# Nanobody substitutions against a Saccharospirillum DUF6586 family protein

Target, a DUF6586 family protein from Saccharospirillum: MNRRGLTNALLYQARLMLTLAEQEAVPAQRQACASSFEVLAHRAWLAAQCEAAESYGVSLAPETPLSELLDAWRERRPDAWELNAVQAGLGQSGHWMQQLHRYLTHWSTGVIPEGVKKADPNRIALVSDDNQEPTNHYRRILNELQQWVDDVRAQGDHS

Starting nanobody, numbered sequentially along its chain: EVKLVESGGGLVQPGGSLRLSCAASGFTIKGYLMGWYRQTPGKQRDLVADIIKDRYPNYGDSVKGRFTISRDNTKNTVYLQMNSLKPEDTAVYYCAAKRRFTSEPDYWGQGTQVTVSS

Computed backbone of the complex, before any changes:
């Protein structure tokens, strides 16, 4: 599977898990789908950065920690706009890149990030309420990630 | 014929503002990393700001928080809003267009003078 194919597959799987989370009424099953989304979205994010870096001749293993990828990328091609954008986003509090990057932190520590609101299992969102509130945040992150991937690829396709 | 034409330069007092424009013809800026560079006599051109799409601006350290780059692909134009100008901002400002995989811009404008003095 080429790098574009891997990024596409992970984005698709993340989208499927988010869709299931949005449909699932059972709180524990909804949480499982949401947690799976976080893992898949984070992996898609890493795959997208590997794909972008490889376009500049930086070829690293898919499991390379993001910090090592960014260091190798900066060392070889400090003029890449994608690298500058990622570093700026990771350095800005509240930026979607920073939020997405932190998904793995709570997996390893069991701490729910402050920006992720759990559904109260004892309360049912009304139809007139934003019943997508727990997944609206995730939907926004997925949309930003998809836009990022599209932007990077469109720039490369024009070259 | 590809052209980048800068405008909006001039003389301004310290603390003042200027807005530079760069109108492109002969190509569409849509697919380019558009940037502003500046040069003082005897020095190399320094990156001031660049932007891809209207979503990913990047700034040199000395202008962060004071300058804002933007683009309007429908007008094929790039802008640099310069606020809180200082004497050290005095330079010739150049618009440039760069493809993703090149180390240097493909196209340069002729430049516009910005002078910040009392």
């Amino acid at each position: 599977m080429n790098r574009r194919g891997l990024t596409n597959a992970l984005l698709y799987q993340a989208r499927l898990m988010l869709t299931l989370a949005e449909q699932e009424a059972v709180p524990a099953q909804r949480q499982a789908c949401a947690s799976s989304f976080e893992v898949l979205a984070h992996r898609a994010w890493l795959a997208a950065q590997c794909e972008a870096a490889e376009s500049y001749g930086v070829s690293l293993a898919p499991e390379t920690p993001l910090s090592e990828l960014l260091d190798a990328w900066r060392e070889r091609r400090p003029d890449a706009w994608e690298l500058n954008a990622v570093q700026a986003g990771l350095g800005q509090s509240g930026h979607w890149m920073q939020q997405l990057h932190r998904y793995l932190t709570h997996w390893s520590t069991g701490v729910i990030p402050e920006g992720v609101k759990k559904a109260d299992p004892n309360r049912i969102a009304l139809v007139s309420d934003d019943n997508q509130e727990p997944t609206n945040h995730y939907r926004r992150i997925l949309n930003e990630l998809q836009q990022w991937v599209d932007d990077v690829r469109a720039q490369g396709d024009h070259s | 014929e590809v052209k980048l034409v800068e405008s909006g330069g001039g003389l301004v007092q310290p603390g003042g503002s200027l807005r530079l424009s760069c109108a492109a013809s002969g190509f569409t800026i849509k697919g380019y990393l558009m940037g502003w560079y500046r040069q003082t006599p005897g020095k190399q051109r320094d990156l001031v700001a660049d932007i891809i799409k209207d979503r990913y601006p990047n700034y040199g350290d000395s202008v962060k928080g004071r300058f804002t780059i933007s683009r309007d692909n429908t007008k094929n134009t790039v802008y640099l809003q310069m606020n809180s100008l200082k004497p050290e901002d005095t330079a010739v400002y150049y618009c440039a267009a760069k493809r993703r995989f090149t180390s240097e811009p493909d196209y340069w404008g002729q430049g516009t003078q910005v002078t910040v003095s009392s």

Every structure and effect on binding described here comes from computation, not experiment.

## R55F/Y56I

Is it true that R55F/Y56I would leave binding to the target unaffected?

Result: No, predicted binding drops sharply. In the starting binder's CDR2, R55 forms salt bridges with target E144 and D151 and rests on Q147. Binder Y56 nestles against target W81, A85, W148 and D151 and hydrogen-bonds to D151. Neither hydrophobic replacement can make those polar bonds, which may be why the mutant has no reliable pose. The starting sequence remains the working design.

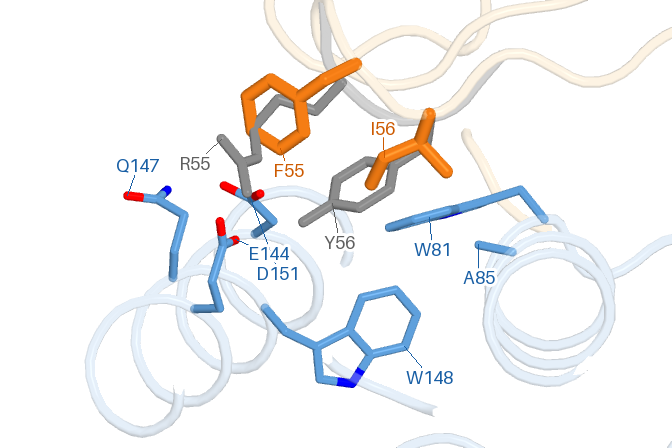
R55F/Y56I is laid onto the earlier pose, with old side chains gray, new ones orange, and target residues, including W81, E144 and D151, blue. In every panel, a dashed line is a polar contact in that particular model; a bond that most other predictions lack is treated as absent in the text.

## F101K

How would you summarise the binding consequence of F101K?

Result: Predicted binding is enhanced. In CDR3, F101 lies against target S55 and Y56. Lysine keeps that packing and adds a salt bridge with target E82, a hydrogen bond to Q155 and a backbone hydrogen bond to R77. Meanwhile, binder R100 gives up its own E82 bridge and its packing against target Y56 and Q155, while binder R99 gains a backbone hydrogen bond to Q155. Lysine probably suits this spot by combining a hydrocarbon stem with a charged tip. F101K joins the working design.

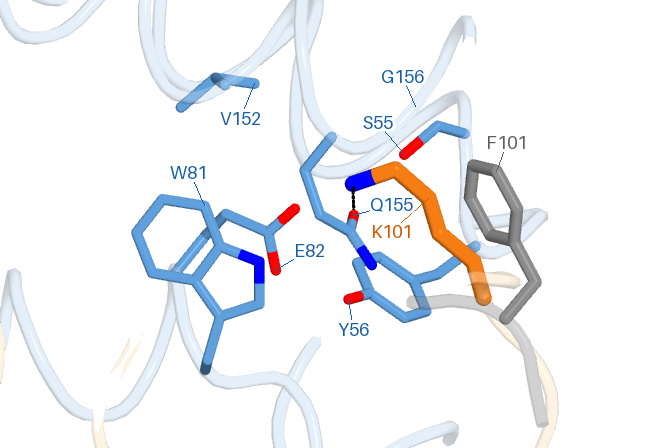
F101K is shown among target S55, Y56, E82 and Q155.

## K98S

Does K98S hurt the nanobody's binding?

Result: Yes, it is predicted to hurt badly. Binder K98, in CDR3, forms a salt bridge with target D79 but also sits near the positive target R77. Serine removes both charge interactions, and the model cannot place the mutant with confidence. The attraction apparently matters more than any repulsion, and K98 stays.

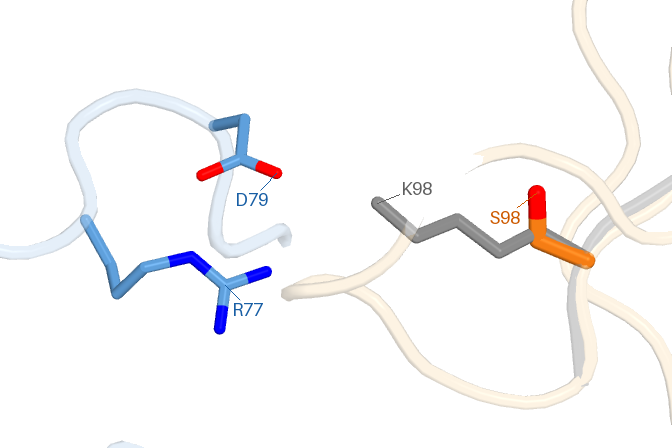
K98S is overlaid on the earlier pose beside target R77 and D79.

## I52Q/R100P

What's the binding verdict on I52Q/R100P?

Result: Favorable, with much stronger predicted binding. Binder R100 only grazes target Q155, whereas proline packs against W81 and Q155 and makes a backbone hydrogen bond to target Y56. In CDR2, Q52 keeps isoleucine's contact with target W81 but not with Q155. The salt bridge from binder K53 to target D151 goes, as does the backbone bond from binder R99 to Q155. Proline may hold CDR3 in a shape that fits, though the two substitutions are not tested apart here. Both enter the working design.

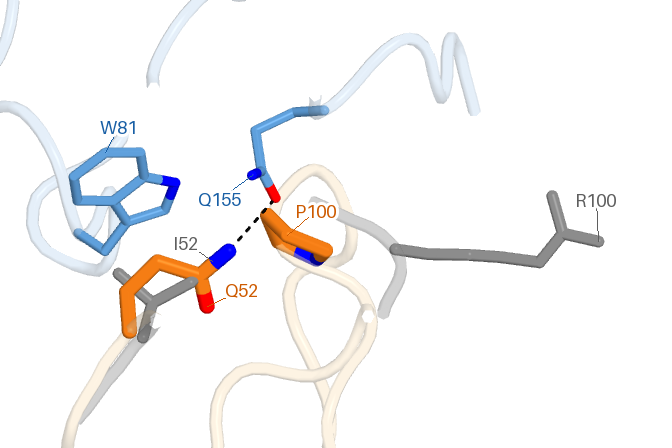
I52Q/R100P appears beside target W81 and Q155, with the old binder laid onto the new pose.

## Y56I

Does Y56I alone weaken or strengthen binding to the target?

Result: It greatly weakens predicted binding. With binder R55 intact, replacing the tyrosine is enough to leave no dependable pose. A short, branched isoleucine probably cannot cover target W81, A85 and W148 as a flat ring does, and it has no hydroxyl for D151. The working design keeps Y56.

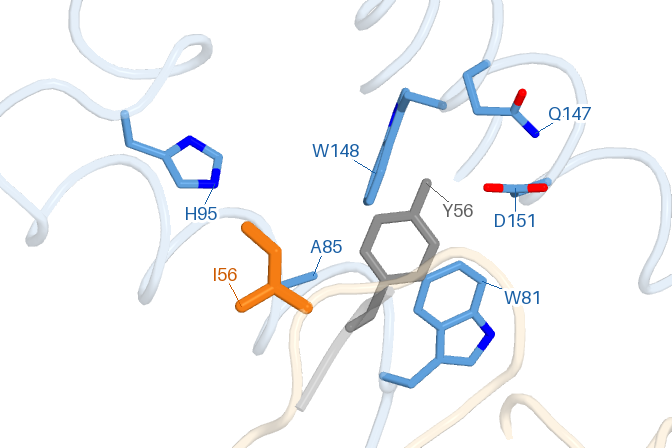
Y56I is set on the earlier pose among target W81, A85, W148 and D151.

## P100L

Is it true that P100L would leave binding unaffected?

Result: No, binding is expected to drop. Leucine still touches target W81 but loses proline's packing against Q155 and the backbone hydrogen bond to target Y56. Hydrophobicity alone seems insufficient here, and proline's compact ring and restricted backbone may position the loop better. P100 stays.

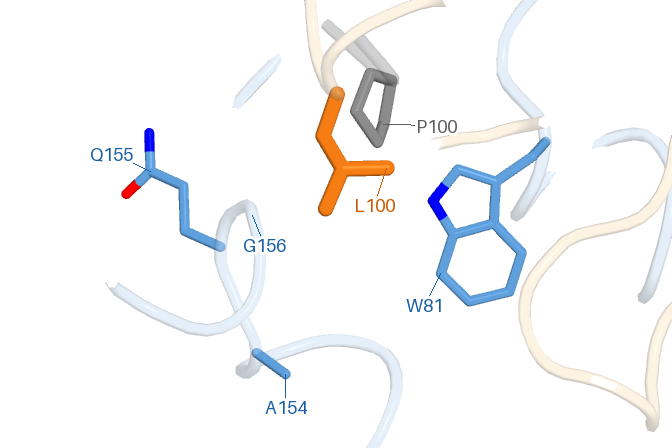
P100L is shown near target W81, A154, Q155 and G156.

## Y56K

What, in brief, is the binding consequence of Y56K?

Result: Predicted binding is severely reduced. Lysine could in principle pair with target D151, the partner of the tyrosine hydroxyl, yet no convincing complex emerges. A flexible, charged chain is probably a poor substitute for a ring against target W81 and W148. The working design is unchanged.

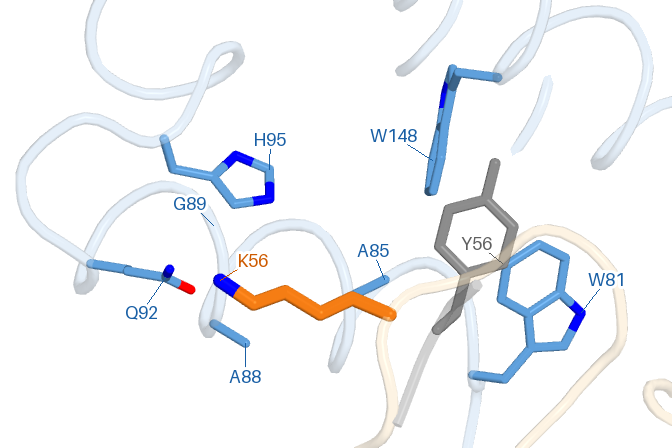
Y56K is overlaid on the earlier pose near target W81, A85, H95 and W148.

## K101W

Does K101W hurt binding?

Result: Yes, computed binding suffers greatly. In the working design, K101 hydrogen-bonds to target S55, lies against target Y56, makes a backbone bond to R77 and pairs with E82. The tryptophan mutant finds no trustworthy pose. Losing the charge may be only part of the reason: uncharged phenylalanine docks here in the starting design, so the larger ring may also fit poorly. K101 is retained.

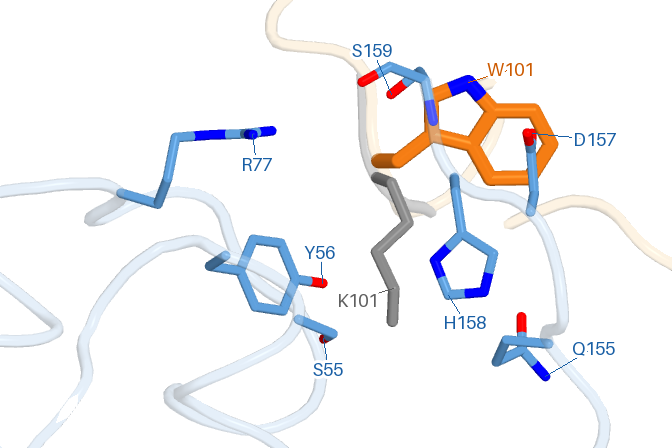
K101W is placed on the earlier pose among target S55, Y56, R77 and Q155.

## Y56F/R99G

What's the verdict on Y56F/R99G?

Result: Unfavorable, with far weaker predicted binding. Phenylalanine keeps the ring of binder Y56 but lacks the hydroxyl that bonds to target D151. Binder R99 has no lasting target contact, although glycine there could loosen CDR3. Either change or both could explain the uncertain docking, and neither is kept.

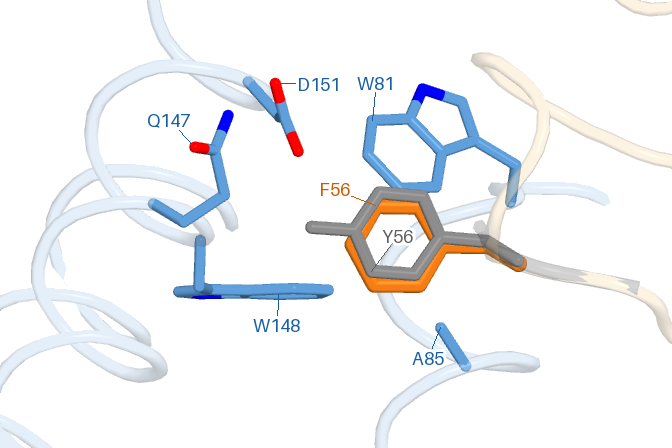
Y56F is laid onto the earlier pose beside target W81, A85, W148 and D151.

## R55N/Y56N

Does R55N/Y56N weaken or strengthen binding?

Result: It weakens modelled binding drastically. Asparagine can hydrogen-bond, but it lacks the charge that binder R55 offers target E144 and D151, and the broad surface that binder Y56 offers W81 and W148. No clear pose remains, suggesting that polarity alone does not satisfy this patch. The mutant is set aside.

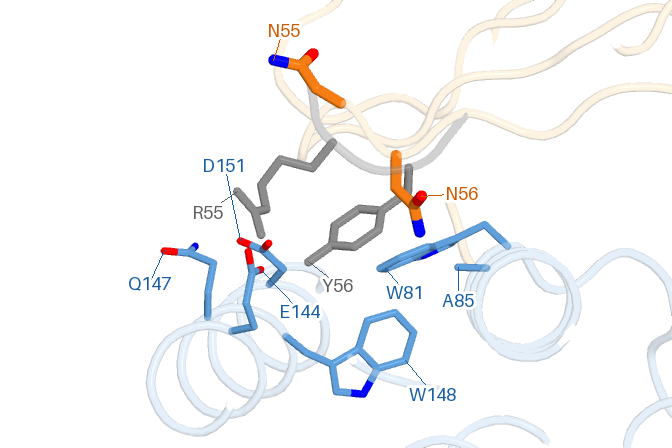
R55N/Y56N is set on the earlier pose near target W81, E144, W148 and D151.

## L33V/K53P

Would L33V/K53P leave binding unaffected?

Result: No, predicted binding falls steeply. Binder L33, in CDR1, leans on target W81, and binder K53, in CDR2, lies against target D151. The mutant cannot be docked reliably. Valine may be too short to reach W81, or proline may distort the loop carrying binder R55 and Y56. Neither substitution is carried forward.

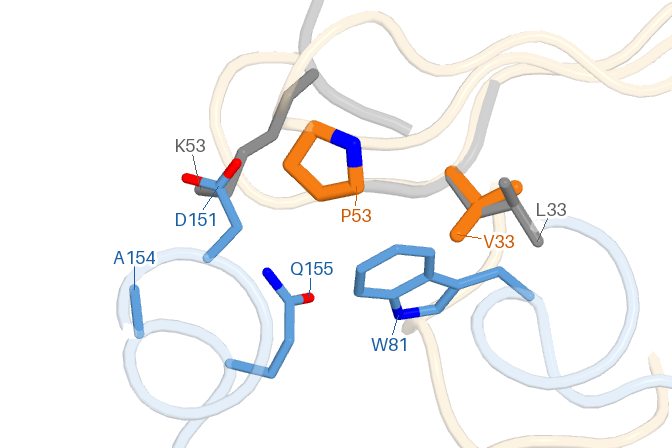
L33V/K53P is overlaid on the earlier pose with target W81, D151, A154 and Q155.

## Y56G

How would you sum up the effect of Y56G on binding?

Result: Predicted binding is greatly reduced. Glycine removes the entire side chain that meets target W81, A85, W148 and D151, and it may also make CDR2 more flexible. This plausibly explains why no settled pose is found. The binder keeps its tyrosine.

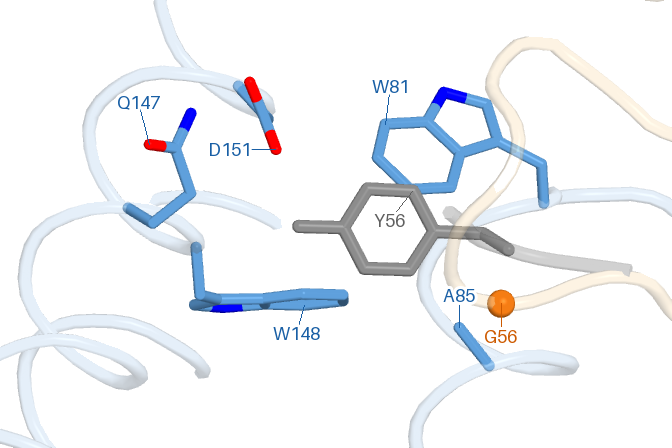
Y56G is placed on the earlier pose among target W81, A85, W148 and D151.

## Y56A

Does Y56A hurt the nanobody's binding?

Result: Yes, the predicted loss is large. Alanine avoids glycine's extra backbone freedom, yet it too leaves the pose in doubt. This points to the missing side chain, since a methyl group can neither span target W81 and W148 nor hydrogen-bond to D151. The working design stands.

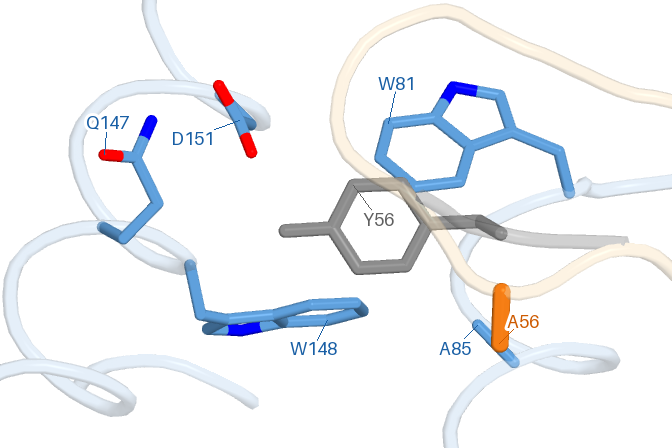
Y56A is laid onto the earlier pose beside target W81, A85, W148 and D151.

## K53N/T102E

What's the binding verdict on K53N/T102E?

Result: Favorable, with stronger predicted binding. Binder K53 packs against target D151, which asparagine only brushes. In CDR3, E102 keeps the backbone hydrogen bond that threonine makes to target R77. These contacts do not explain the gain. A negative charge near R77 might help, but no salt bridge appears, and neither substitution can take sole credit. Both join the working design.

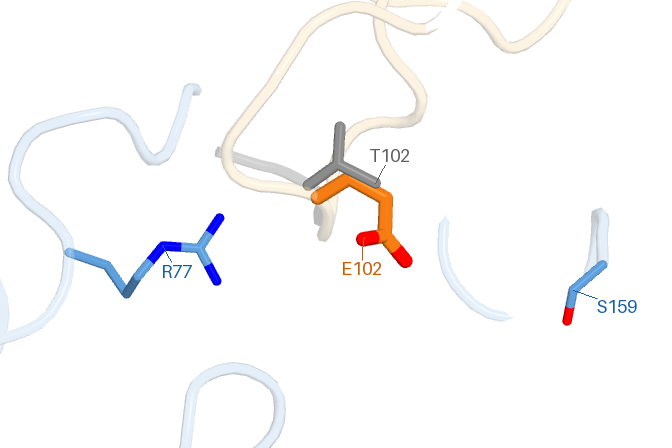
T102E is shown with target R77 and S159.

## Y56H/K101N

Does Y56H/K101N weaken or strengthen binding?

Result: It sharply weakens computed binding. Histidine offers target W81 and W148 a smaller, more polar ring than binder Y56 does. Asparagine lacks the reach and charge that let binder K101 pair with target E82. No credible pose emerges, and the damage could come from either site or both. Neither substitution is adopted.

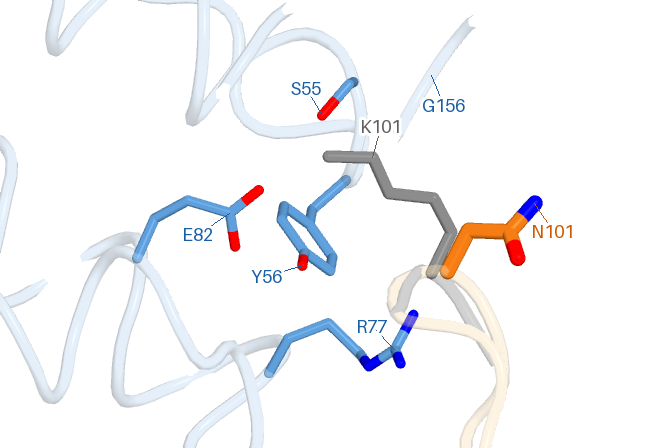
K101N is overlaid on the earlier pose among target S55, Y56, R77 and E82.

## Q52L

Is it true that Q52L would leave binding unaffected?

Result: Yes, predicted binding is essentially unaffected. Leucine rests against target W81 just as glutamine does, so the amide appears dispensable. Elsewhere, binder S103 gains a hydrogen bond to target R77 while binder P100 loses its backbone bond to target Y56, changes that may offset each other. The working design keeps Q52.

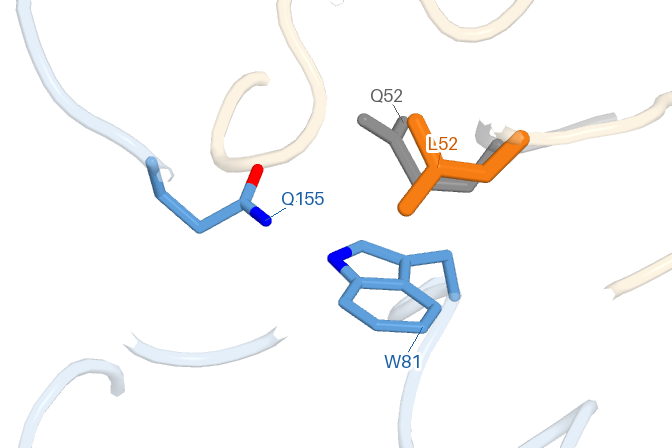
Q52L is shown beside target W81 and Q155.

## Y56F/N58V

How would you summarise the binding consequence of Y56F/N58V?

Result: Predicted binding is heavily reduced. Binder Y56 loses the hydroxyl that bonds to target D151, and binder N58, which lies against target N84, becomes branched and nonpolar. Neither mutant containing Y56F docks convincingly, which suggests that the hydroxyl matters, although each carries a second substitution. The working design is unchanged.

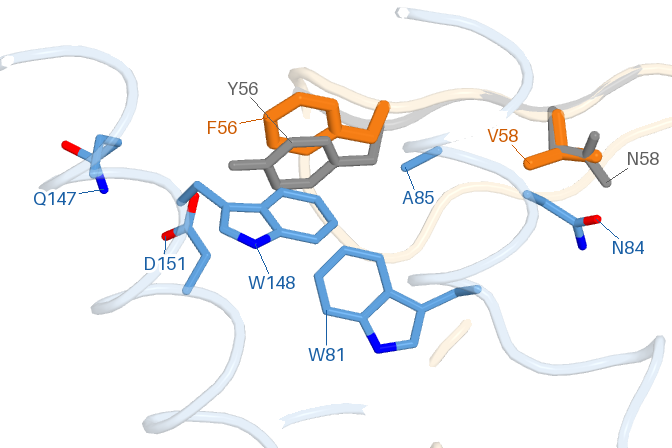
Y56F/N58V is set on the earlier pose near target W81, N84, W148 and D151.

## What the predictions favor

The best design overall carries I52Q/K53N/R100P/F101K/T102E. Its interface is modelled with confidence, and it is predicted to bind far better than the start.

Final sequence: EVKLVESGGGLVQPGGSLRLSCAASGFTIKGYLMGWYRQTPGKQRDLVADIQNDRYPNYGDSVKGRFTISRDNTKNTVYLQMNSLKPEDTAVYYCAAKRPKESEPDYWGQGTQVTVSS

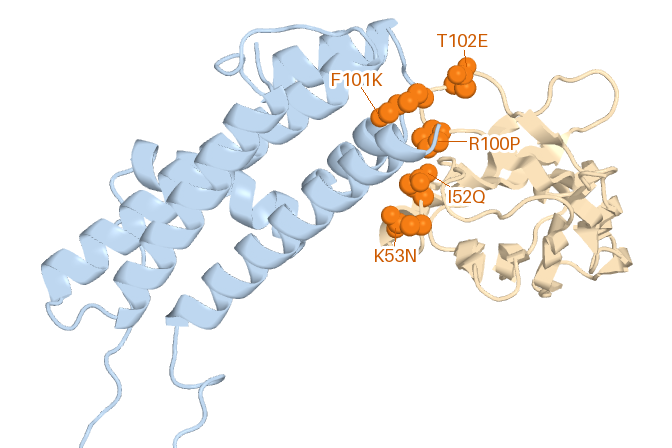
The whole final complex shows the target in pale blue, the binder in pale orange, and side chains that differ from the start as orange spheres.

The predictions favor tyrosine at binder position 56, with its ring against target W81, A85 and W148 and its hydroxyl bonded to D151. Target W81 also receives packing from binder L33, P100 and position 52, where glutamine and leucine serve about equally. Binder R55 pairs with target D151 and binder N58 meets target N84, though neither is varied alone.

In CDR3, the predictions favor lysines at 98 and 101, facing target D79 and E82, and proline over leucine at 100, against target W81 and Q155. Binder N53 and E102 are favored as a pair.

They argue against small, aliphatic or positively charged replacements for binder Y56, against losing the charge at 98, and against a bulky tryptophan at 101. Phenylalanine, histidine or asparagine at binder position 56, valine at 33 and proline at 53 also look risky, on the weaker evidence of double mutants.